Designing a minibinder against DlpA

Our target is the DlpA protein from Basidiomycota, or possibly one domain of it: MYSPSYLASPDVRVCGPAYTVKMVSQQDTTAPKPKQHFVDAAQAYPGHVMVVTAPSLNRSAVWGGLMTARAQYLDLKGVVLDGRCRDLMEHREAGFAVFARGHSTQGQSPFTRPSELNVPITISDPTTEGKEGEGSKNPKMPSVTVRPGDLVLADMDGVVIVPPSVAADVIRQAEKGRREDEKCMQDIKAGMPVKEAFAKNRT

Our starting binder has 72 residues: GIEEELEKMKELSDHFKKVVQALSYVRRYIRLEIDYLRETGRDEEADKLEKKHSPLLAGDSVFSFGSSDDFF

Computed backbone of the complex, before any changes:
Amino acid sequence: MYSPSYLASPDVRVCGPAYTVKMVSQQDTTAPKPKQHFVDAAQAYPGHVMVVTAPSLNRSAVWGGLMTARAQYLDLKGVVLDGRCRDLMEHREAGFAVFARGHSTQGQSPFTRPSELNVPITISDPTTEGKEGEGSKNPKMPSVTVRPGDLVLADMDGVVIVPPSVAADVIRQAEKGRREDEKCMQDIKAGMPVKEAFAKNRT
Amino acid sequence: GIEEELEKMKELSDHFKKVVQALSYVRRYIRLEIDYLRETGRDEEADKLEKKHSPLLAGDSVFSFGSSDDFF
């Protein structure tokens, strides 16, 4: 899942706590219905990144240009879709970051609907979702739960989401890695072979 | 606070993502090891390993999206 370069500039980066949205099949008559439109409800979550999941193998778009216009007004930082989007030019022109699994010209309405808002959602590994029958020798990837308030960082290279409880530890490890890379860069610019610089500076 | 952490995440960017990606692989590997222990009847060993890594495994997710096959 990533933002294509023509949706946003190559250096677009969004960061914020998650506001989650669960989409279900339009055929699901038993799942709860939201009391307000799922984008309008983002009024309670300014500065958040919306994270949307949809039924597996859904090819219809779950996000379009009108939703971007409303989300931007409500100060959402961007949206991460475990699903497809449409209206790519409108997102680019608005300067709103949309990160999706793909593109579709089909609208949401006949295929999916919102259900629960700001609840834990499950994202499955797309490699296991796309496989029918047996034939893969790779172990099945477990589903991942994204919870309201999880911290999102997204750019053109991908999306990462971490629970707040581990964010400080991840930051410390990232700072260590940055310091080690800086030392490697100094040694390499001074003529050290890459393998030697890594052995010296990476612990 | 949270605003300071968000700014550090943006500043660290690629290094932050690398750590998360590495933790995602470690979490996957540990889960596979726990599953193997349980499938072979070694439940006490599986319980110890699960408890040791519970911040990584139990309900708190370290999560990384790779690039997509999709086109635009």

Every structure here is computed, and every verdict on binding comes from those models rather than from measurement.

The site combines a target helix, carrying Ile171, Ala174 and Arg178, with hydrophobic strand residues such as Leu153, Val160 and Ile161, near acidic Asp155 and Asp157. The binder lays two helices on this surface, while a loop bearing its Phe63 and Phe65 pairs with a target strand. Each mutant carries several swaps in the binder and is compared with the baseline, the best design so far.

Are Phe16 to Asn and Phe63 to Trp likely to strengthen binding? No, they are predicted to weaken it, so the baseline stays. Phe16 lies against five hydrophobic target residues; Asn keeps only Val160 and hydrogen-bonds to Asp155. As the binder shifts, Trp63 moves its backbone bond from target Ile161 to Val159. Lost hydrophobic packing is a plausible cost, though either swap could be responsible.

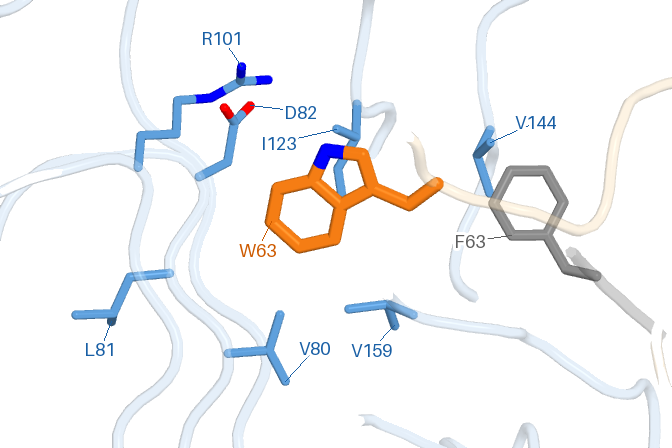
Phe63 to Trp near target Val80, Ile123 and Val159, with the old binder overlaid on the new pose, the old side chain gray, the new orange and target residues blue. Throughout, dashed lines are the polar contacts of just the one model drawn; the text goes by what most predictions agree on, which may be fewer bonds.

Is it true that His15 to Ile and Phe72 to Met would leave binding unaffected? Yes, predicted binding is essentially unchanged, and we keep neither. His15 touches the target helix and hydrogen-bonds to Asp181, whereas Ile15, in a different pose, meets target Arg13. Position 72 makes no lasting contact either way.

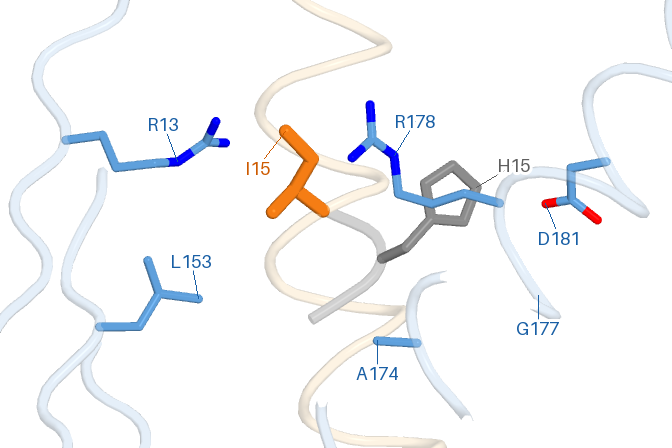
His15 to Ile, with target Arg13, Ala174, Arg178 and Asp181.

Are Lys10 to Asp, Lys17 to Asn and Phe65 to Ala likely to hurt the interaction? No, it is predicted to stay about the same, and the baseline stands. Lys17's salt bridges to target Asp155 and Asp157 disappear, as does most of Phe65's packing. New contacts in the shifted pose, including a salt bridge from binder Asp14 to target Arg13, may compensate.

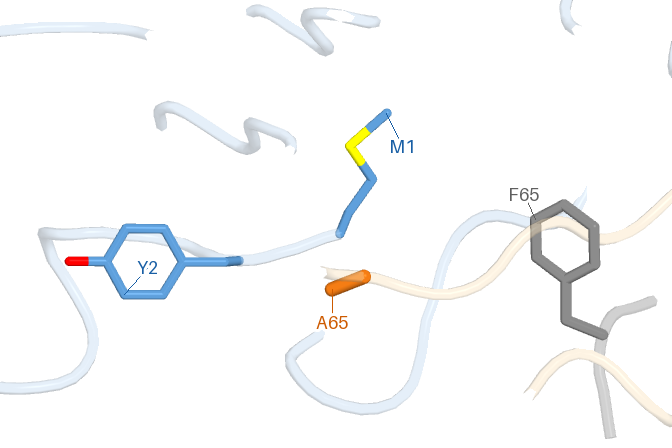
Phe65 to Ala beside target Met1 and Tyr2, with the old binder overlaid on the new pose.

Can Lys8 to Leu and Phe65 to Tyr be regarded as beneficial? No, they are inconsequential in the model, and we leave them. Leu8 rests on target Ile171 just as lysine does. Tyr65 keeps target Met1 and Ile123 and trades some hydrophobic packing for a hydrogen bond to Arg101.

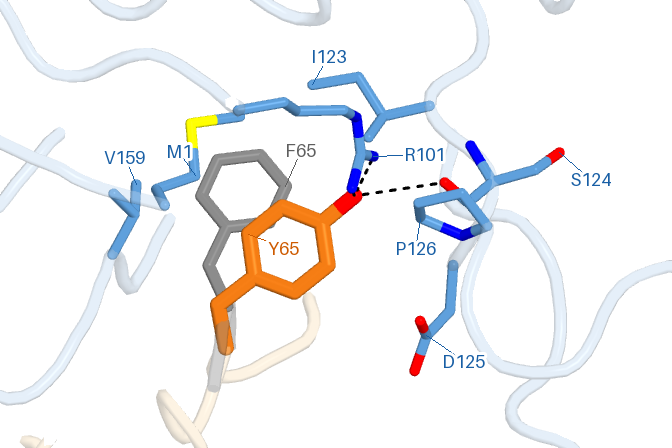
Phe65 to Tyr among target Met1, Arg101, Ile123 and Val159.

How should Val20 to Ile with Phe63 to Tyr rank against the baseline? Below it in predicted binding, so both are dropped. Ile20 keeps target Val160 but loses Val162. Tyr63 retains only target Val144, losing Ile123 and the backbone bond to Ile161. Perhaps the larger side chains fit these strands less well.

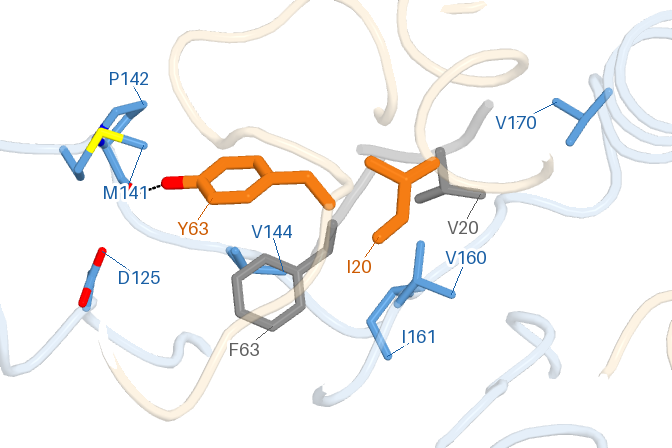
Phe63 to Tyr and Val20 to Ile, with target Val144, Val160 and Ile161.

Is the mutant with Ser13 to Asp, Arg31 to Pro and Phe63 to Val an improvement or a regression? A large predicted regression, which we discard. In the baseline, Ser13 hydrogen-bonds to target Arg13 and Phe63 sits on the strands, but the mutant cannot be placed reliably. Although Arg31 has no stable target contact, proline there could break the binder's second helix.

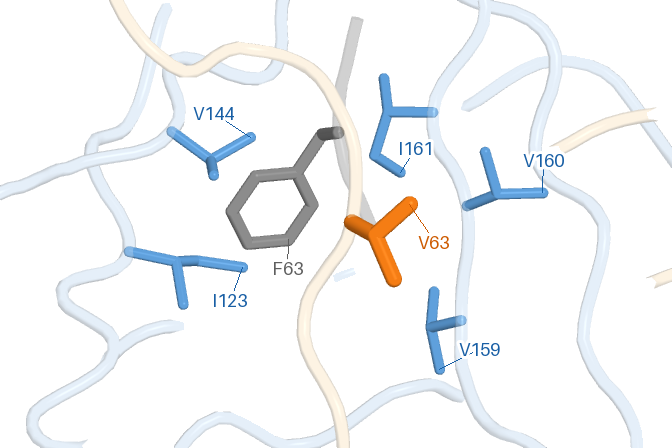
Phe63 to Val, with target Ile123, Val144 and Ile161.

Are Met9 to Tyr and Ser68 to Met likely to strengthen binding? No, predicted binding falls sharply, and the baseline holds. Flexible Met9 fits among target Cys15, Leu151 and Ile171, while Ser68 only grazes target Met1. A rigid ring may crowd position 9, but there is no dependable pose to check.

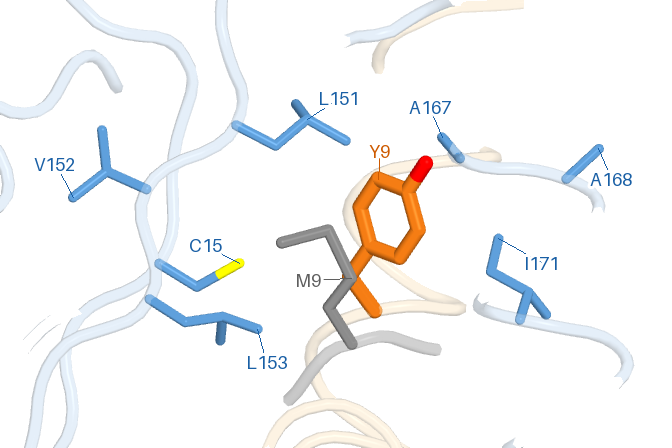
Met9 to Tyr, with target Cys15, Leu151 and Ile171.

Is it true that Phe63 to His, Ser68 to Thr and Asp70 to Gly would leave binding unaffected? Yes, essentially, according to the model, and none is kept. His63 only brushes the strands, and positions 68 and 70 have no lasting contact. Binder Phe65 picks up target Ile161, perhaps covering for Phe63.

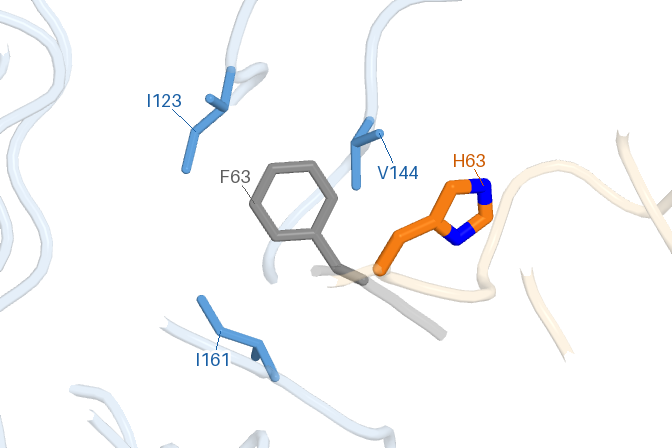
Phe63 to His near target Ile123, Val144 and Ile161.

Can Lys18 to Val and Tyr29 to Gln be regarded as beneficial? Yes, predicted binding improves, and this becomes the baseline. Lys18 hardly reaches target Asp181, whereas Val18 settles against Ala174, Gly177 and Arg178. Neither residue at 29 holds the target. The new packing may help, but the whole binder shifts, so we cannot credit valine alone.

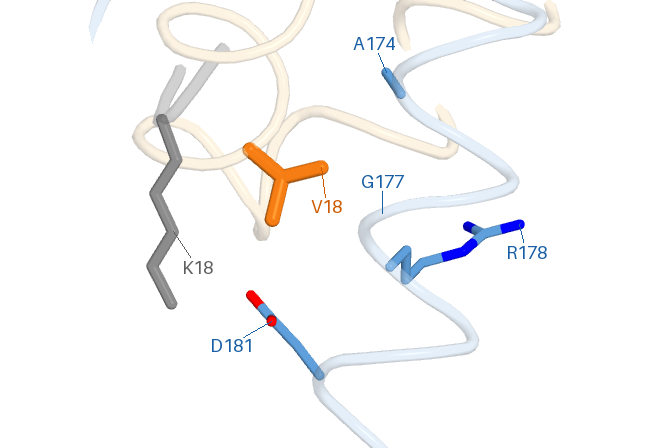
Lys18 to Val beside target Ala174, Gly177, Arg178 and Asp181.

How should Glu5 to Gln, Phe16 to Tyr and Ala22 to Val together rank against this baseline? Far below it in the prediction, so we drop them. In the baseline, Glu5 touches target Ala168 and Ile171, Phe16 lies along the turn around Gly158, and Ala22 sits against the target helix. Extra bulk at 16 or 22 may not fit, though the mutant gives no trustworthy pose.

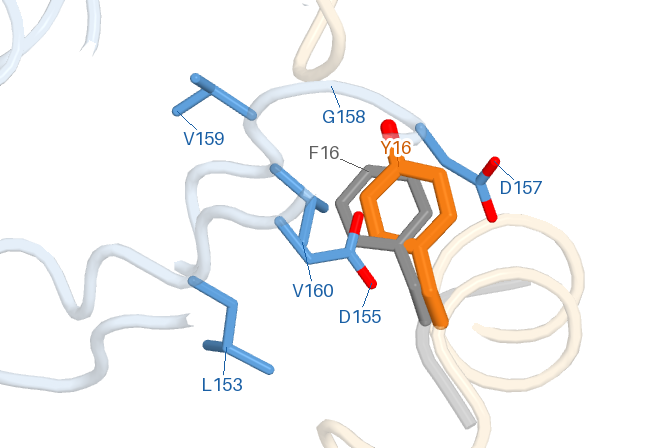
Phe16 to Tyr, with target Leu153, Asp155, Gly158 and Val160.

Do Leu12 to Phe, Ala22 to Ile and Leu56 to Phe make an improvement or a regression? A predicted regression, and the baseline stays. Phe12 loses target Ile171, Ile22 leaves the target helix, and Phe56 loses target Pro163 and Val166. Both mutants enlarging Ala22 fare worse, which suggests limited room there.

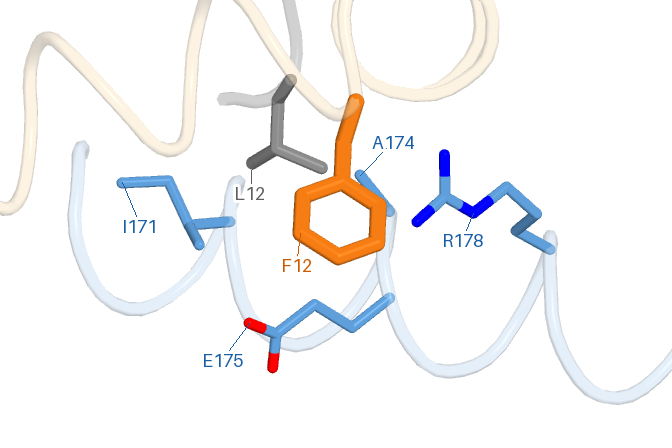
Leu12 to Phe near target Ile171, Ala174, Glu175 and Arg178.

Are Asp14 to Gly, Leu49 to Ile and Leu56 to Phe likely to strengthen binding? Yes, the model says so, and all three enter the baseline. This time Phe56 keeps leucine's contacts with target Pro163 and Val166. Gly14 skims target Arg13 and Asp155, and Ile49 has no stable contact. Removing a negative charge near Asp155 may help, but the contacts leave the gain largely unexplained.

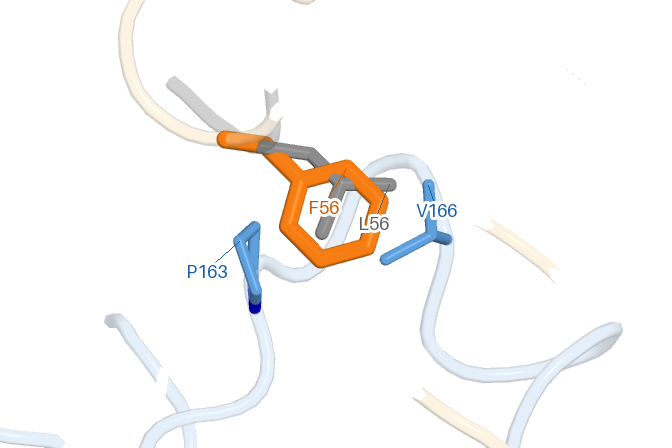
Leu56 to Phe beside target Pro163 and Val166.

Is it true that Ser13 to Tyr, Tyr25 to Ser and Phe63 to Ile would leave binding unaffected? Yes, predicted binding is about level, so the baseline stands. Tyr13 trades hydrogen bonds to target Arg13 for broader packing and a bond to Cys15's backbone. Ser25 hydrogen-bonds to target Gln173, where tyrosine packs. Ile63 preserves most of Phe63's contacts, including the backbone bond to target Val159.

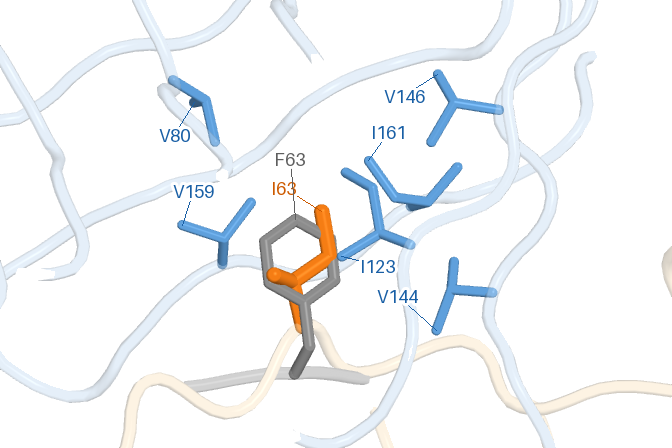
Phe63 to Ile among target Ile123, Val144, Val159 and Ile161.

Are Glu5 to Tyr, Val18 to Lys and Gly59 to Glu likely to hurt the interaction? No, they are predicted to help, and we carry them forward. Tyr5 spreads from target Ile171 onto Ala167 and Ala168. Glu59 forms a salt bridge with target Arg147, where glycine only grazes Ser143. The restored Lys18 gives up valine's contact with target Arg178 but now pairs with Asp181, so its value may depend on the pose.

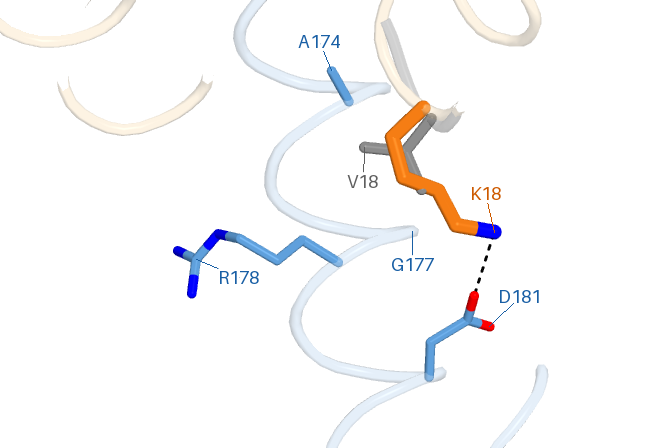
Val18 to Lys beside target Ala174, Gly177, Arg178 and Asp181.

Can Leu12 to Phe, His15 to Ile and Leu23 to Lys be regarded as beneficial? No, they are strongly detrimental in the model, and we discard them. Phe12 again loses target Ile171, and position 15 moves from target Arg178 to Arg13. Lys23 gains a hydrogen bond to target Ile161's backbone but brings a charge among Val160, Val162 and Val170, which is probably costly.

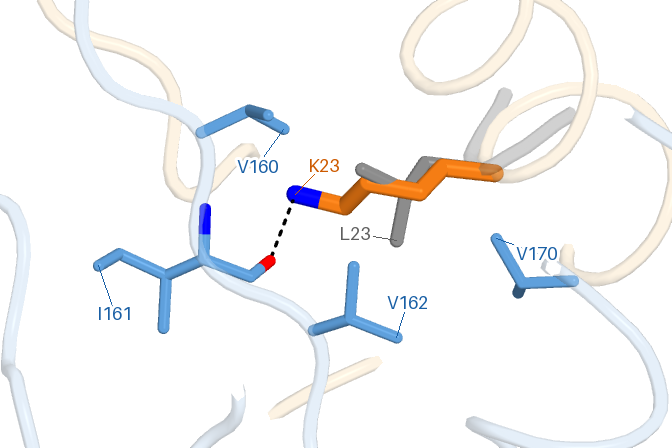
Leu23 to Lys among target Val160, Ile161, Val162 and Val170.

How should Lys18 to Val, Val62 to Ala and Phe65 to Ala together rank against the baseline? Below it in predicted binding, so none stays. The salt bridge to target Asp181 goes, while Ala62 still touches target Val160. Ala65 gains a backbone bond to target Asp157 but keeps only Met1 from Phe65's broad patch. An earlier mutant tolerates Ala65, so any cost seems to depend on context.

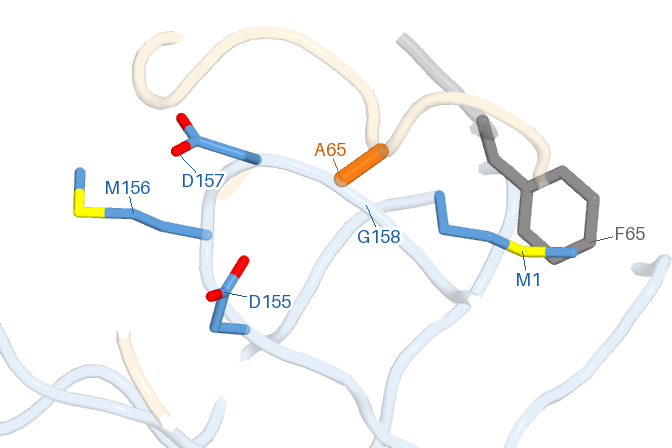
Phe65 to Ala near target Met1 and Asp157, with the old binder overlaid on the new pose.

Do Leu12 to Glu, Phe16 to Tyr and Val19 to Gly make an improvement or a regression? A large predicted regression, leaving the baseline unchanged. Glu12 exchanges packing on target Ile171 and Ala174 for a salt bridge to Arg178. Tyr16 stays on the target's turn, but Gly19 nearly loses target Val160. Reduced hydrophobic contact and a helix loosened by glycine could both contribute.

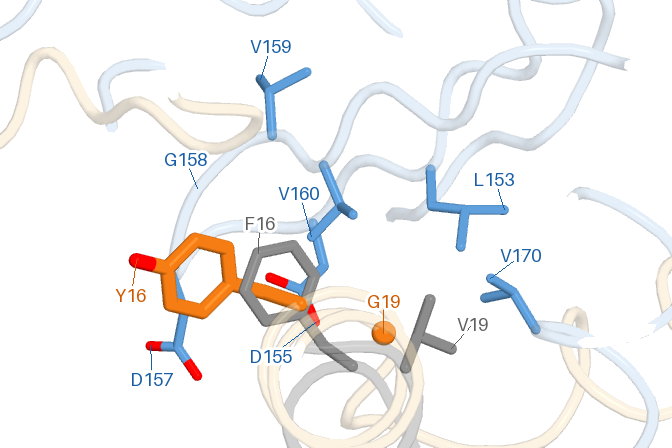
Phe16 to Tyr and Val19 to Gly, with target Leu153, Asp155 and Val160.

The best design carries Glu5 to Tyr, Asp14 to Gly, Tyr29 to Gln, Leu49 to Ile, Leu56 to Phe and Gly59 to Glu. Its interface is modelled with confidence, and its predicted binding is far better than at the start: GIEEYLEKMKELSGHFKKVVQALSYVRRQIRLEIDYLRETGRDEEADKIEKKHSPFLAEDSVFSFGSSDDFF

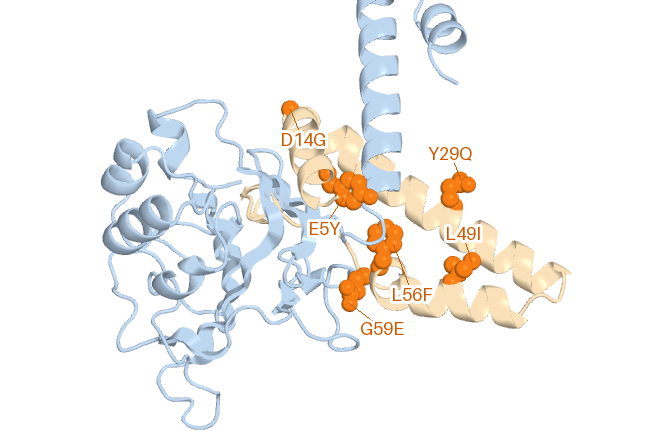
The final complex, with the target pale blue, the binder pale orange and side chains that differ from the start as orange spheres.

So what does this target want? Since no swap is tested alone, we must infer. The predictions favor a hydrophobic face on the binder's helices: Tyr5, Met9 and Leu12 around target Ile171, Phe16 and Val19 on target Val160, a small Ala22, and Leu23 and Phe56 near target Val162 and Pro163. They favor a binder loop paired with the target strand, with Phe or Ile at 63 and preferably an aromatic ring at 65. They also favor complementary charges, binder Lys18 facing target Asp181 and binder Glu59 facing target Arg147. They argue against replacing Phe16 or Leu12, enlarging Ala22, putting a ring at 9 or a charge at 23, using Trp or Tyr at 63, and introducing proline or glycine into the second helix.